Engineer: The target is 50S ribosomal protein L29 from Candidatus Blackburnbacteria, possibly just one domain of it. Its sequence is: MQELQKLSKEEKIKDLLQKREDTIAKIKELYKNFRGVSHENSSAEIKQVRIKVLEGFVDSLNKELISLGYTFKGRR

The starting nanobody, numbered sequentially rather than by an antibody scheme, is: QVQLAESGGGLVQPGGSLRLSCSASGGISYILEMGWYRQAPGKQRELVASIEDGGDDDTNYADSVKGRFTISRDNVEKRVYLEMNNLKPEDTAVYYCNAVAGAKDYWGQGTQVTVSS

Computed backbone of the complex, before any changes:
Amino acid sequence: MQELQKLSKEEKIKDLLQKREDTIAKIKELYKNFRGVSHENSSAEIKQVRIKVLEGFVDSLNKELISLGYTFKGRR
Amino acid sequence: QVQLAESGGGLVQPGGSLRLSCSASGGISYILEMGWYRQAPGKQRELVASIEDGGDDDTNYADSVKGRFTISRDNVEKRVYLEMNNLKPEDTAVYYCNAVAGAKDYWGQGTQVTVSS
Repeated sequence: MQELQKLSKEEKIKDLLQKREDTIAKIKELYKNFRGVSHENSSAEIKQVRIKVLEGFVDSLNKELISLGYTFKGRR
Repeated sequence: QVQLAESGGGLVQPGGSLRLSCSASGGISYILEMGWYRQAPGKQRELVASIEDGGDDDTNYADSVKGRFTISRDNVEKRVYLEMNNLKPEDTAVYYCNAVAGAKDYWGQGTQVTVSS
């Protein structure tokens, strides 16, 4: 909440979009190293949990962006 | 229980249009990639169109549908759409919705599209 509350609406959206892009990049990196092998592999299970946590964060960012009036591509 | 629900299939004459819709439910929070695949009798399932979120909002289309089909998505509602125009008999197939989330592939039950006179 530090600098975000001092930004204009447009700058708040820009900051949230940057966080969203960074988070999606982390998800893509984890998918790159995940091949859908045995779910009993503890390394794969840890990556699944990390992916789900990051996906939840993106969902939260999406909701905040919508509340600020941002329109996602493909919603027209 | 994660579920993908397809709708919009049916019987249409050549040159006609259909709009497929697919929604994801059951605890999916964010979906990196959604898409449509199709399978005609005796053929392998093939990609029709996909749309990936993040950075570029990339779409990918099979050559046979470029210019006729348009994929779009709503990340908040977790929906993907396929607008199919100028339909041809070779588009006849079962169309399957796909989503990639939580390091898993999810598939819908399929919806039949039949293009015939």

What is the site like?

Analyst: It is mostly helical. Target I24, I27, Y31 and V58 offer hydrophobic surface among charged R20, K28, E55 and D59, while loops contribute F34, R35 and the tail around R75. Every structure and outcome here is computed, and nothing is measured.

Engineer: Binder D53 in CDR2 forms a salt bridge with target R20. A103 in CDR3 rests on target F34 and Q48, its backbone hydrogen-bonding to Y31. Characterise the effect of D53S with A103E.

Analyst: Very unfavourable: predicted binding suffers badly, and no reliable pose emerges. Losing a charge pair or crowding a glutamate into a small space could each be responsible.

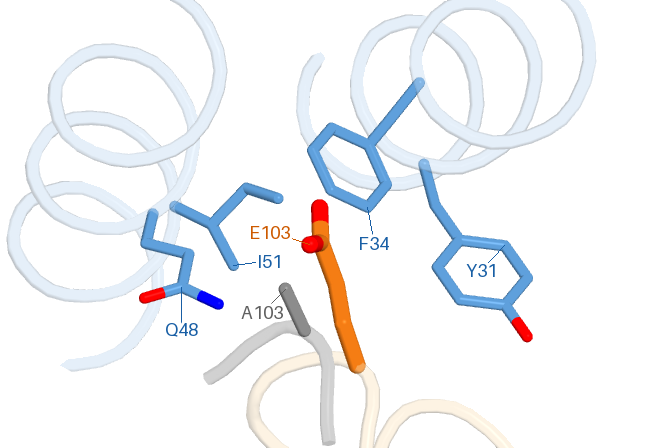
A103E is shown by target Y31, F34, Q48 and I51, with the old side chain gray, the new orange and the target blue. Dashes in these pictures mark polar contacts in a single prediction; the text follows the consensus of the predictions, so the two can differ.

Engineer: V100 in CDR3 lies against target Y31. Is binding up, down or flat with V100I?

Analyst: Flat, as modelled, so the baseline, our best design so far, stands. Isoleucine meets the same tyrosine and apparently adds little.

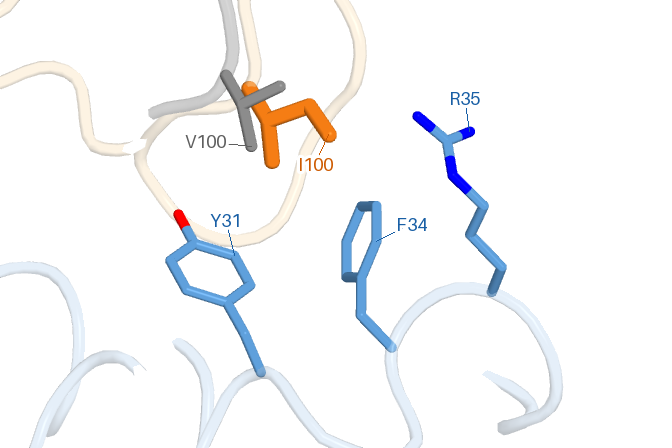
V100I is shown by target Y31, F34 and R35.

Engineer: D57 in CDR2 has no lasting contact with the target. Does D57E do anything at all?

Analyst: Not really, it's predicted to be neutral and isn't kept. The longer acid finds no partner either.

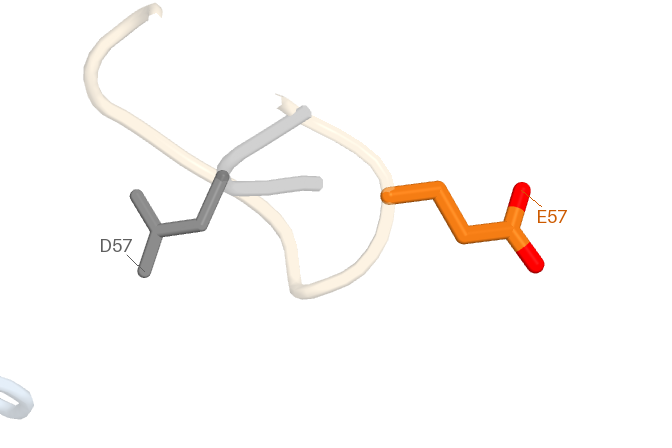
D57E is shown with the old binder laid onto the new pose and no target residue close enough to draw.

Engineer: In CDR1, S29 touches target D59, and L32 touches K28 and Y31. K104 in CDR3 grazes target Q48. Do S29T, L32F and K104R together favour binding or disfavour it?

Analyst: They favour it in the prediction, and become the baseline. F32 adds target I27 to the leucine's contacts, T29 only brushes D59, and R104 sits near the like-charged K52. Binder R73 gains a backbone hydrogen bond to target R75, and binder V100 replaces A103 against target F34. The ring may fill its space better, though this candidate cannot apportion credit.

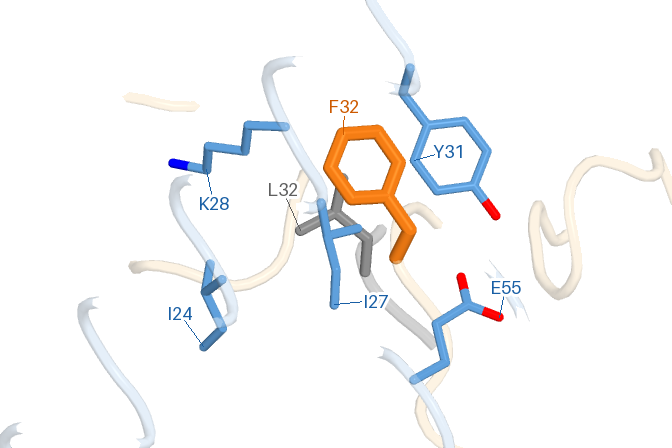
L32F is shown by target I27, K28 and Y31.

Engineer: F32 now spans target I27, K28 and Y31. How would you characterise F32N?

Analyst: Unfavourable: modelled binding suffers, so F32 stays. Asparagine retains only Y31, and binder R73 loses its backbone bond. A small polar group probably covers this hydrophobic patch poorly.

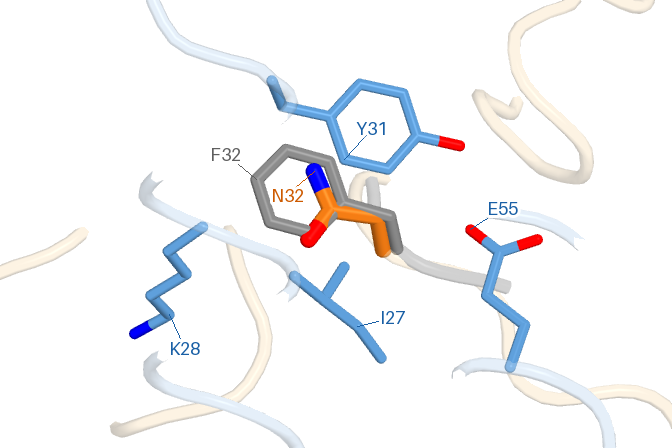
F32N is shown by target I27, K28 and Y31.

Engineer: D53 pairs with target R20, and V100 touches target Y31 and F34. Up, down or flat for D53E with V100L?

Analyst: Up, by prediction, and both swaps carry forward. Each keeps its partners, while binder T29 gains a hydrogen bond to target D59 and binder A103 reaches target I51. The longer side chains may let the loops settle more comfortably.

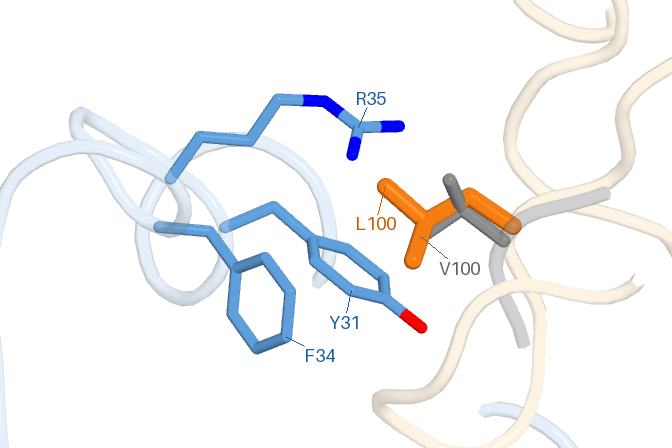
V100L is shown by target Y31, F34 and R35.

Engineer: T29 hydrogen-bonds to target D59 and N62 and leans on K63. Does T29G change anything?

Analyst: Not really, computed binding is about the same, and T29 stays. Glycine hardly reaches D59, which suggests those hydrogen bonds contribute little overall.

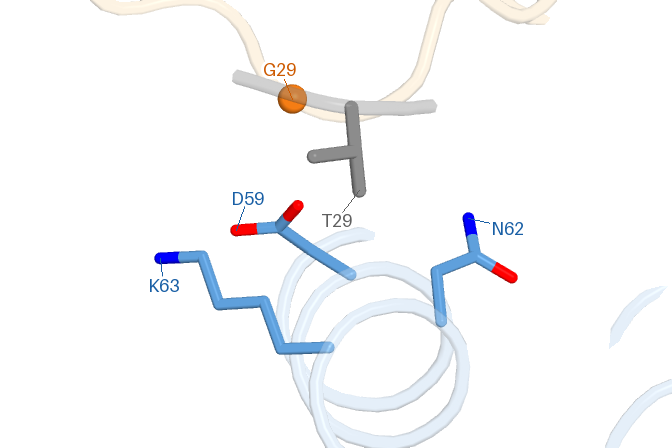
T29G is shown by target D59, N62 and K63.

Engineer: A101 in CDR3 just brushes target Y31 and E55. Does A101Q favour binding or disfavour it?

Analyst: It is predicted to favour it, and joins the baseline. Glutamine's own contacts remain faint and don't explain the gain. Binder I28 now settles against target E55 and D59, so the effect may be indirect.

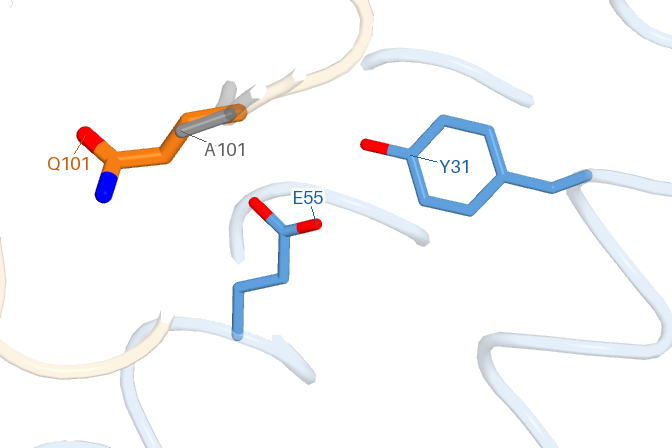
A101Q is shown by target Y31 and E55.

Engineer: Y30 in CDR1 nestles among target I24, I27, E55 and V58. T29 bonds to target D59 and N62, and F32 covers I27, K28 and Y31. Characterise T29G, Y30T and F32L together.

Analyst: Very unfavourable in the prediction, so they are dropped. The pose shifts: T30 loses target I24 and I27 despite a new backbone bond to E55, G29 makes only glancing contacts, and L32 keeps its partners. Since T29G alone is about neutral, removing the two rings is the likelier cause.

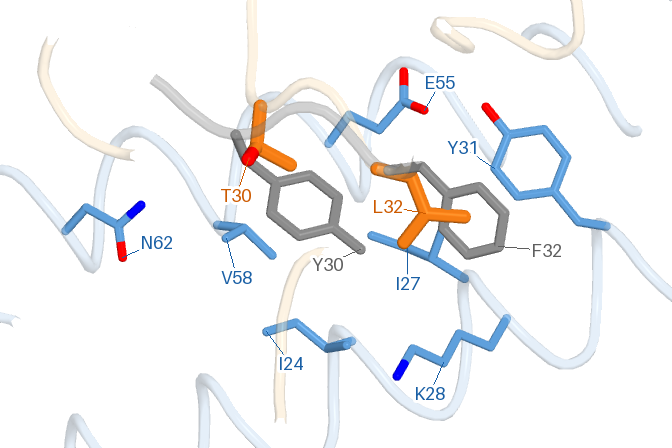
Y30T and F32L are shown by target I24, I27, K28, Y31, E55 and V58.

Engineer: On this baseline F32 still contacts target I27, K28 and Y31. Up, down or flat for F32N here?

Analyst: Sharply down, as modelled, and the binder can't be placed with confidence. That again suggests this patch needs hydrophobic bulk.

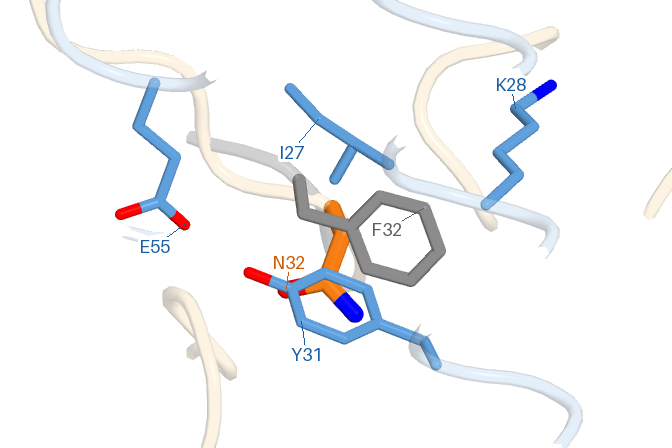
F32N is shown by target I27, K28, Y31 and E55.

Engineer: D57 grazes target R75, and R104 grazes Q48. The backbone of G102 in CDR3 hydrogen-bonds to target Q48 and E55. Do D57Y, G102S and R104W do anything?

Analyst: Yes, they greatly weaken predicted binding, and none is kept. Y57 lies on target R75, S102 adds bonds to Y31 and E55, and W104 has no stable partner. Meanwhile binder I28 loses its packing and T29 its backbone bond to target D59. The local gains may come at the expense of how CDR1 sits.

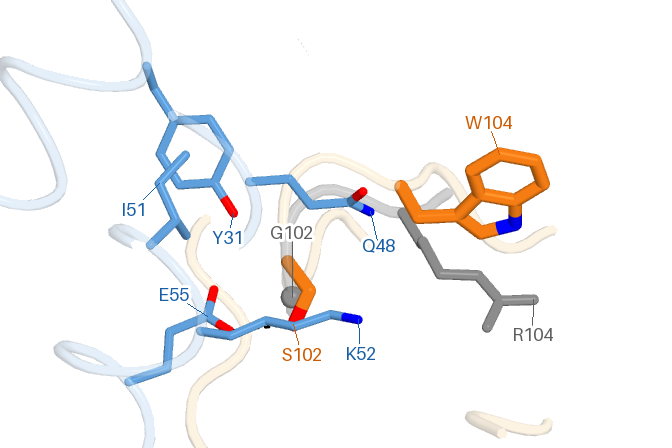
G102S and R104W are shown by target Y31, Q48, K52 and E55.

Engineer: I51 in the binder's CDR2 only skims target R75. Does I51D favour binding or disfavour it?

Analyst: It strongly disfavours it, by prediction. Aspartate holds no target contact, and binder I28 and T29 suffer those same losses. This position usually faces a nanobody's core, so a charge there may disturb the support for the loops.

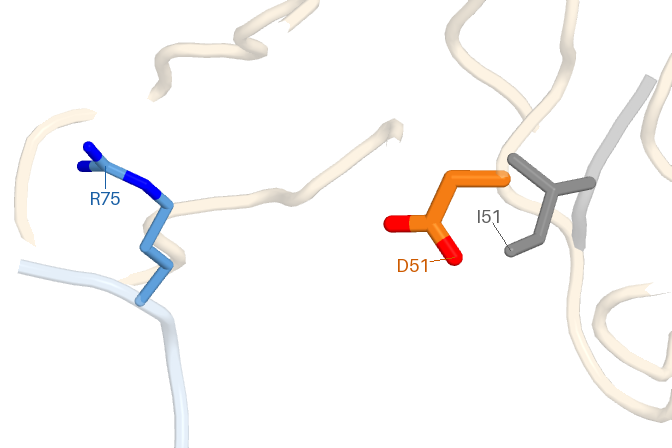
Binder I51D is shown by target R75.

Engineer: Y30 sits on target I24, I27, E55 and V58, G102 bonds to Q48 and E55, and D105 in CDR3 forms a salt bridge with R35. What is the effect of Y30P, G102D and D105Y?

Analyst: Very unfavourable: computed binding falls steeply, with no dependable pose. The lost ring, an acid beside target E55 and the broken charge pair are all plausible causes.

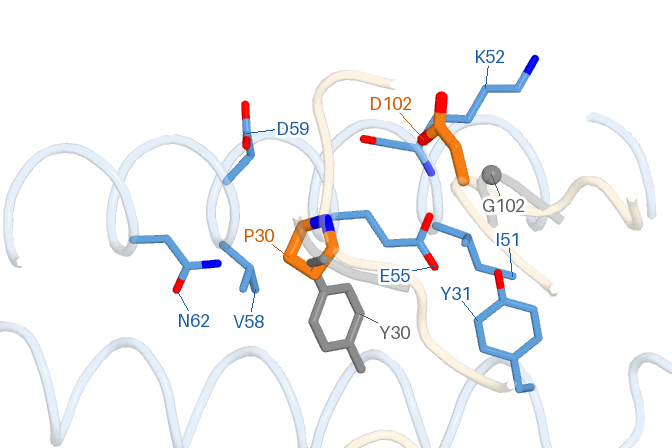
G102D and Y30P are laid onto the earlier design's pose, by target Y31, K52, E55, V58 and D59.

Engineer: F32 touches target I27, K28 and Y31, and L100 also meets Y31. Up, down or flat for F32N with L100M?

Analyst: Far down in the prediction, with no trustworthy placement. F32N alone does that too, so this candidate says little about methionine.

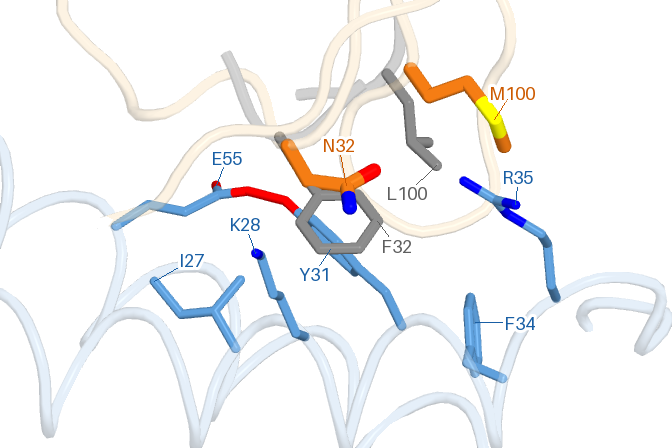
F32N and L100M are shown by target I27, K28, Y31, F34 and R35.

Engineer: Y30 still rests on target I24, I27, E55 and V58. Does Y30I alone do anything?

Analyst: Yes, it severely weakens modelled binding and leaves the pose uncertain. Hydrophobicity alone seems insufficient, perhaps because a short branched chain lacks the ring's reach and flat face.

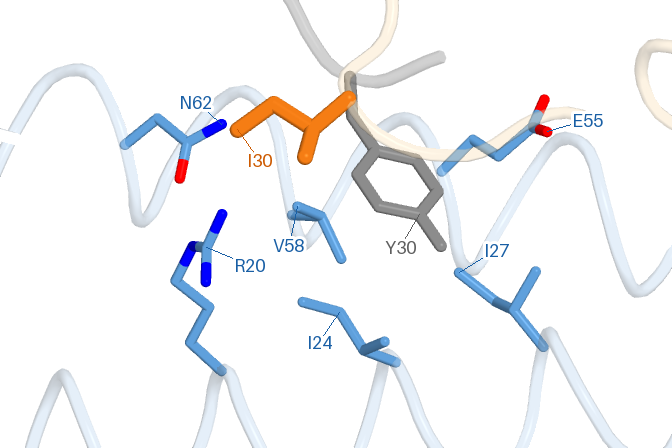
Y30I is shown by target I24, I27, E55 and V58.

Engineer: F32 covers target I27, K28 and Y31. A103 fits against target F34, Q48 and I51, its backbone bonded to Y31. Do F32L and A103G favour binding or disfavour it?

Analyst: They are expected to disfavour it, so the baseline holds. L32 loses target I27, and G103 makes backbone bonds to Y31 and Q48 but gives up alanine's packing. Both trim nonpolar contact, and either could account for the drop.

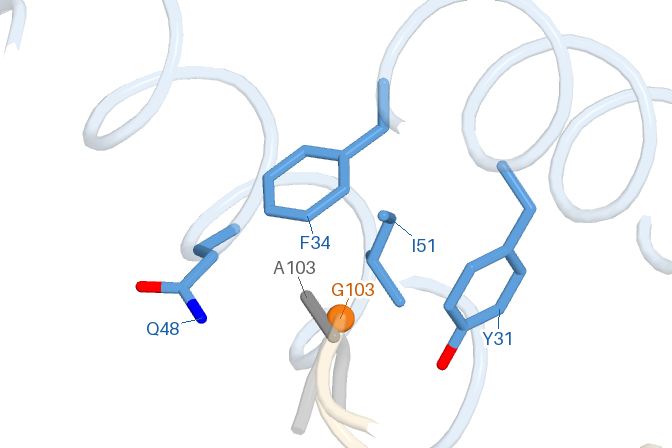
A103G is shown by target Y31, F34, Q48 and I51.

Engineer: Y30 contacts target I24, I27, E55 and V58, G102 bonds to Q48 and E55, and R104 brushes Q48. Characterise Y30K, G102Y and R104N.

Analyst: Very unfavourable as computed, and no convincing pose appears. Lysine puts a charge on a largely hydrophobic patch, and tyrosine may not fit where glycine does, but their effects can't be separated.

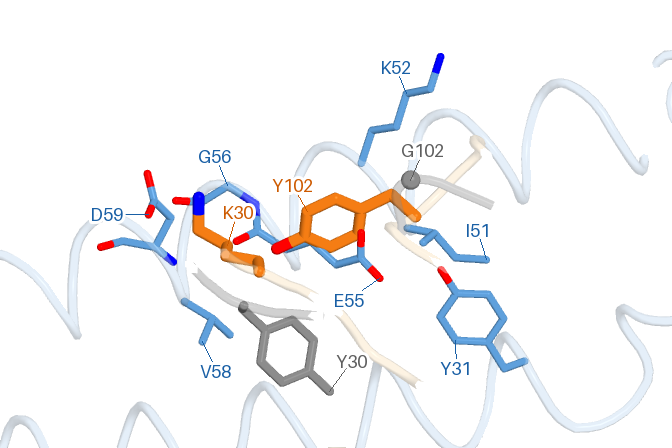
G102Y and Y30K are laid onto the earlier design's pose, by target Y31, I51, K52, E55 and V58.

Engineer: E53 forms the salt bridge with target R20. Up, down or flat for E53D?

Analyst: Down, by prediction, so E53 stays. Aspartate still makes the bridge, so the contacts don't explain it. Glutamate's extra reach may allow better geometry.

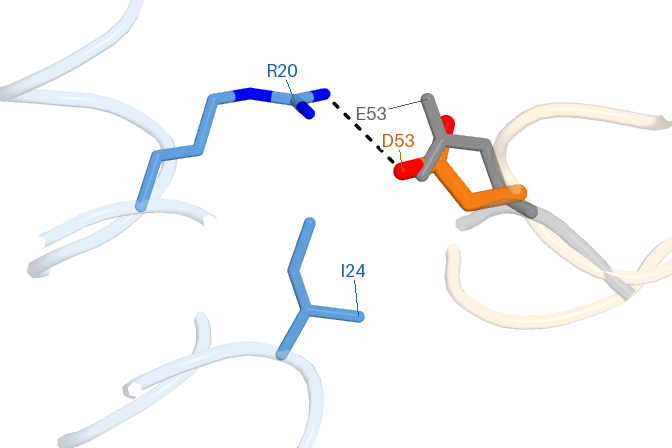
E53D is shown by target R20 and I24.

Engineer: Y30F removes only the hydroxyl from the ring lying on target I24, I27, E55 and V58. Does it favour binding or disfavour it?

Analyst: It disfavours it in the model. F30 keeps those partners and adds a backbone bond to target D59, but binder T29 loses hydrogen bonds to D59 and N62, and binder V76 leaves target F72. The hydroxyl may help position the binder, though no bond of its own is evident.

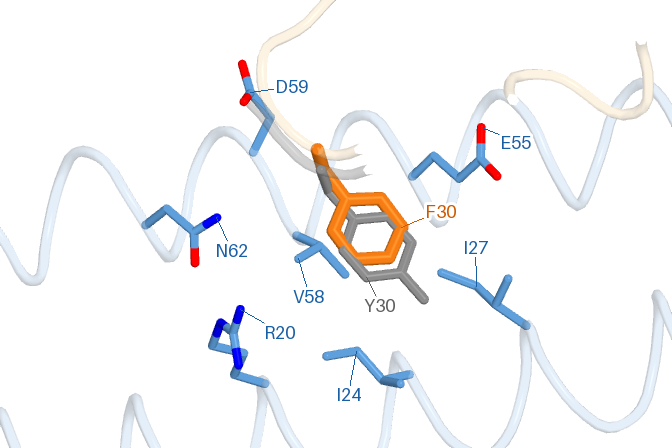
Y30F is shown by target I24, I27, E55, V58 and D59.

Engineer: Which design comes out best overall?

Analyst: The one carrying S29T, L32F, D53E, V100L, A101Q and K104R. It is predicted to bind far better than the start, with a confidently modelled interface. Its sequence is: QVQLAESGGGLVQPGGSLRLSCSASGGITYIFEMGWYRQAPGKQRELVASIEEGGDDDTNYADSVKGRFTISRDNVEKRVYLEMNNLKPEDTAVYYCNALQGARDYWGQGTQVTVSS

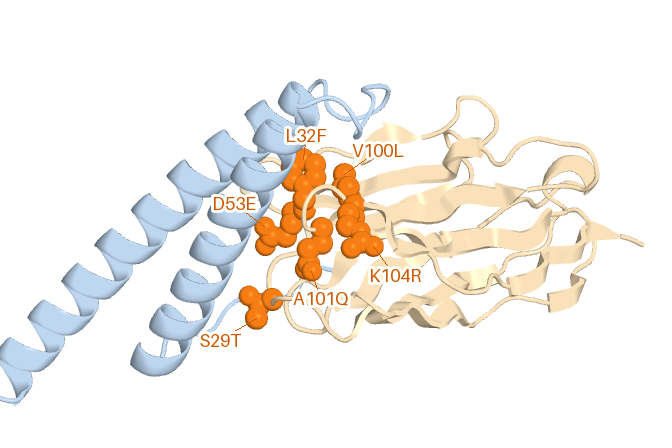
The whole final complex is shown with the target pale blue, the binder pale orange and side chains that differ from the start as orange spheres.

Engineer: What does this target want from a binder?

Analyst: The predictions favour two aromatic rings in CDR1: tyrosine at 30 over target I24, I27 and V58, and phenylalanine at 32 over I27, K28 and Y31. They prefer glutamate to aspartate at 53, facing target R20. Other binder acids meet positive charges too, E52 with target K28, and E33 and D105 with R35, though none is tested alone.

In CDR3, the favoured design has leucine at 100 against target Y31, glutamine at 101, and small residues at 102 and 103 whose backbones hydrogen-bond to the helices. Its framework also lies along the target's tail. Position 29 tolerates glycine, and 57 takes either acid.

The predictions argue against replacing either ring or putting aspartate at binder position 51. Larger or acidic residues at 102 and 103 also look risky, although that evidence comes only from combined swaps.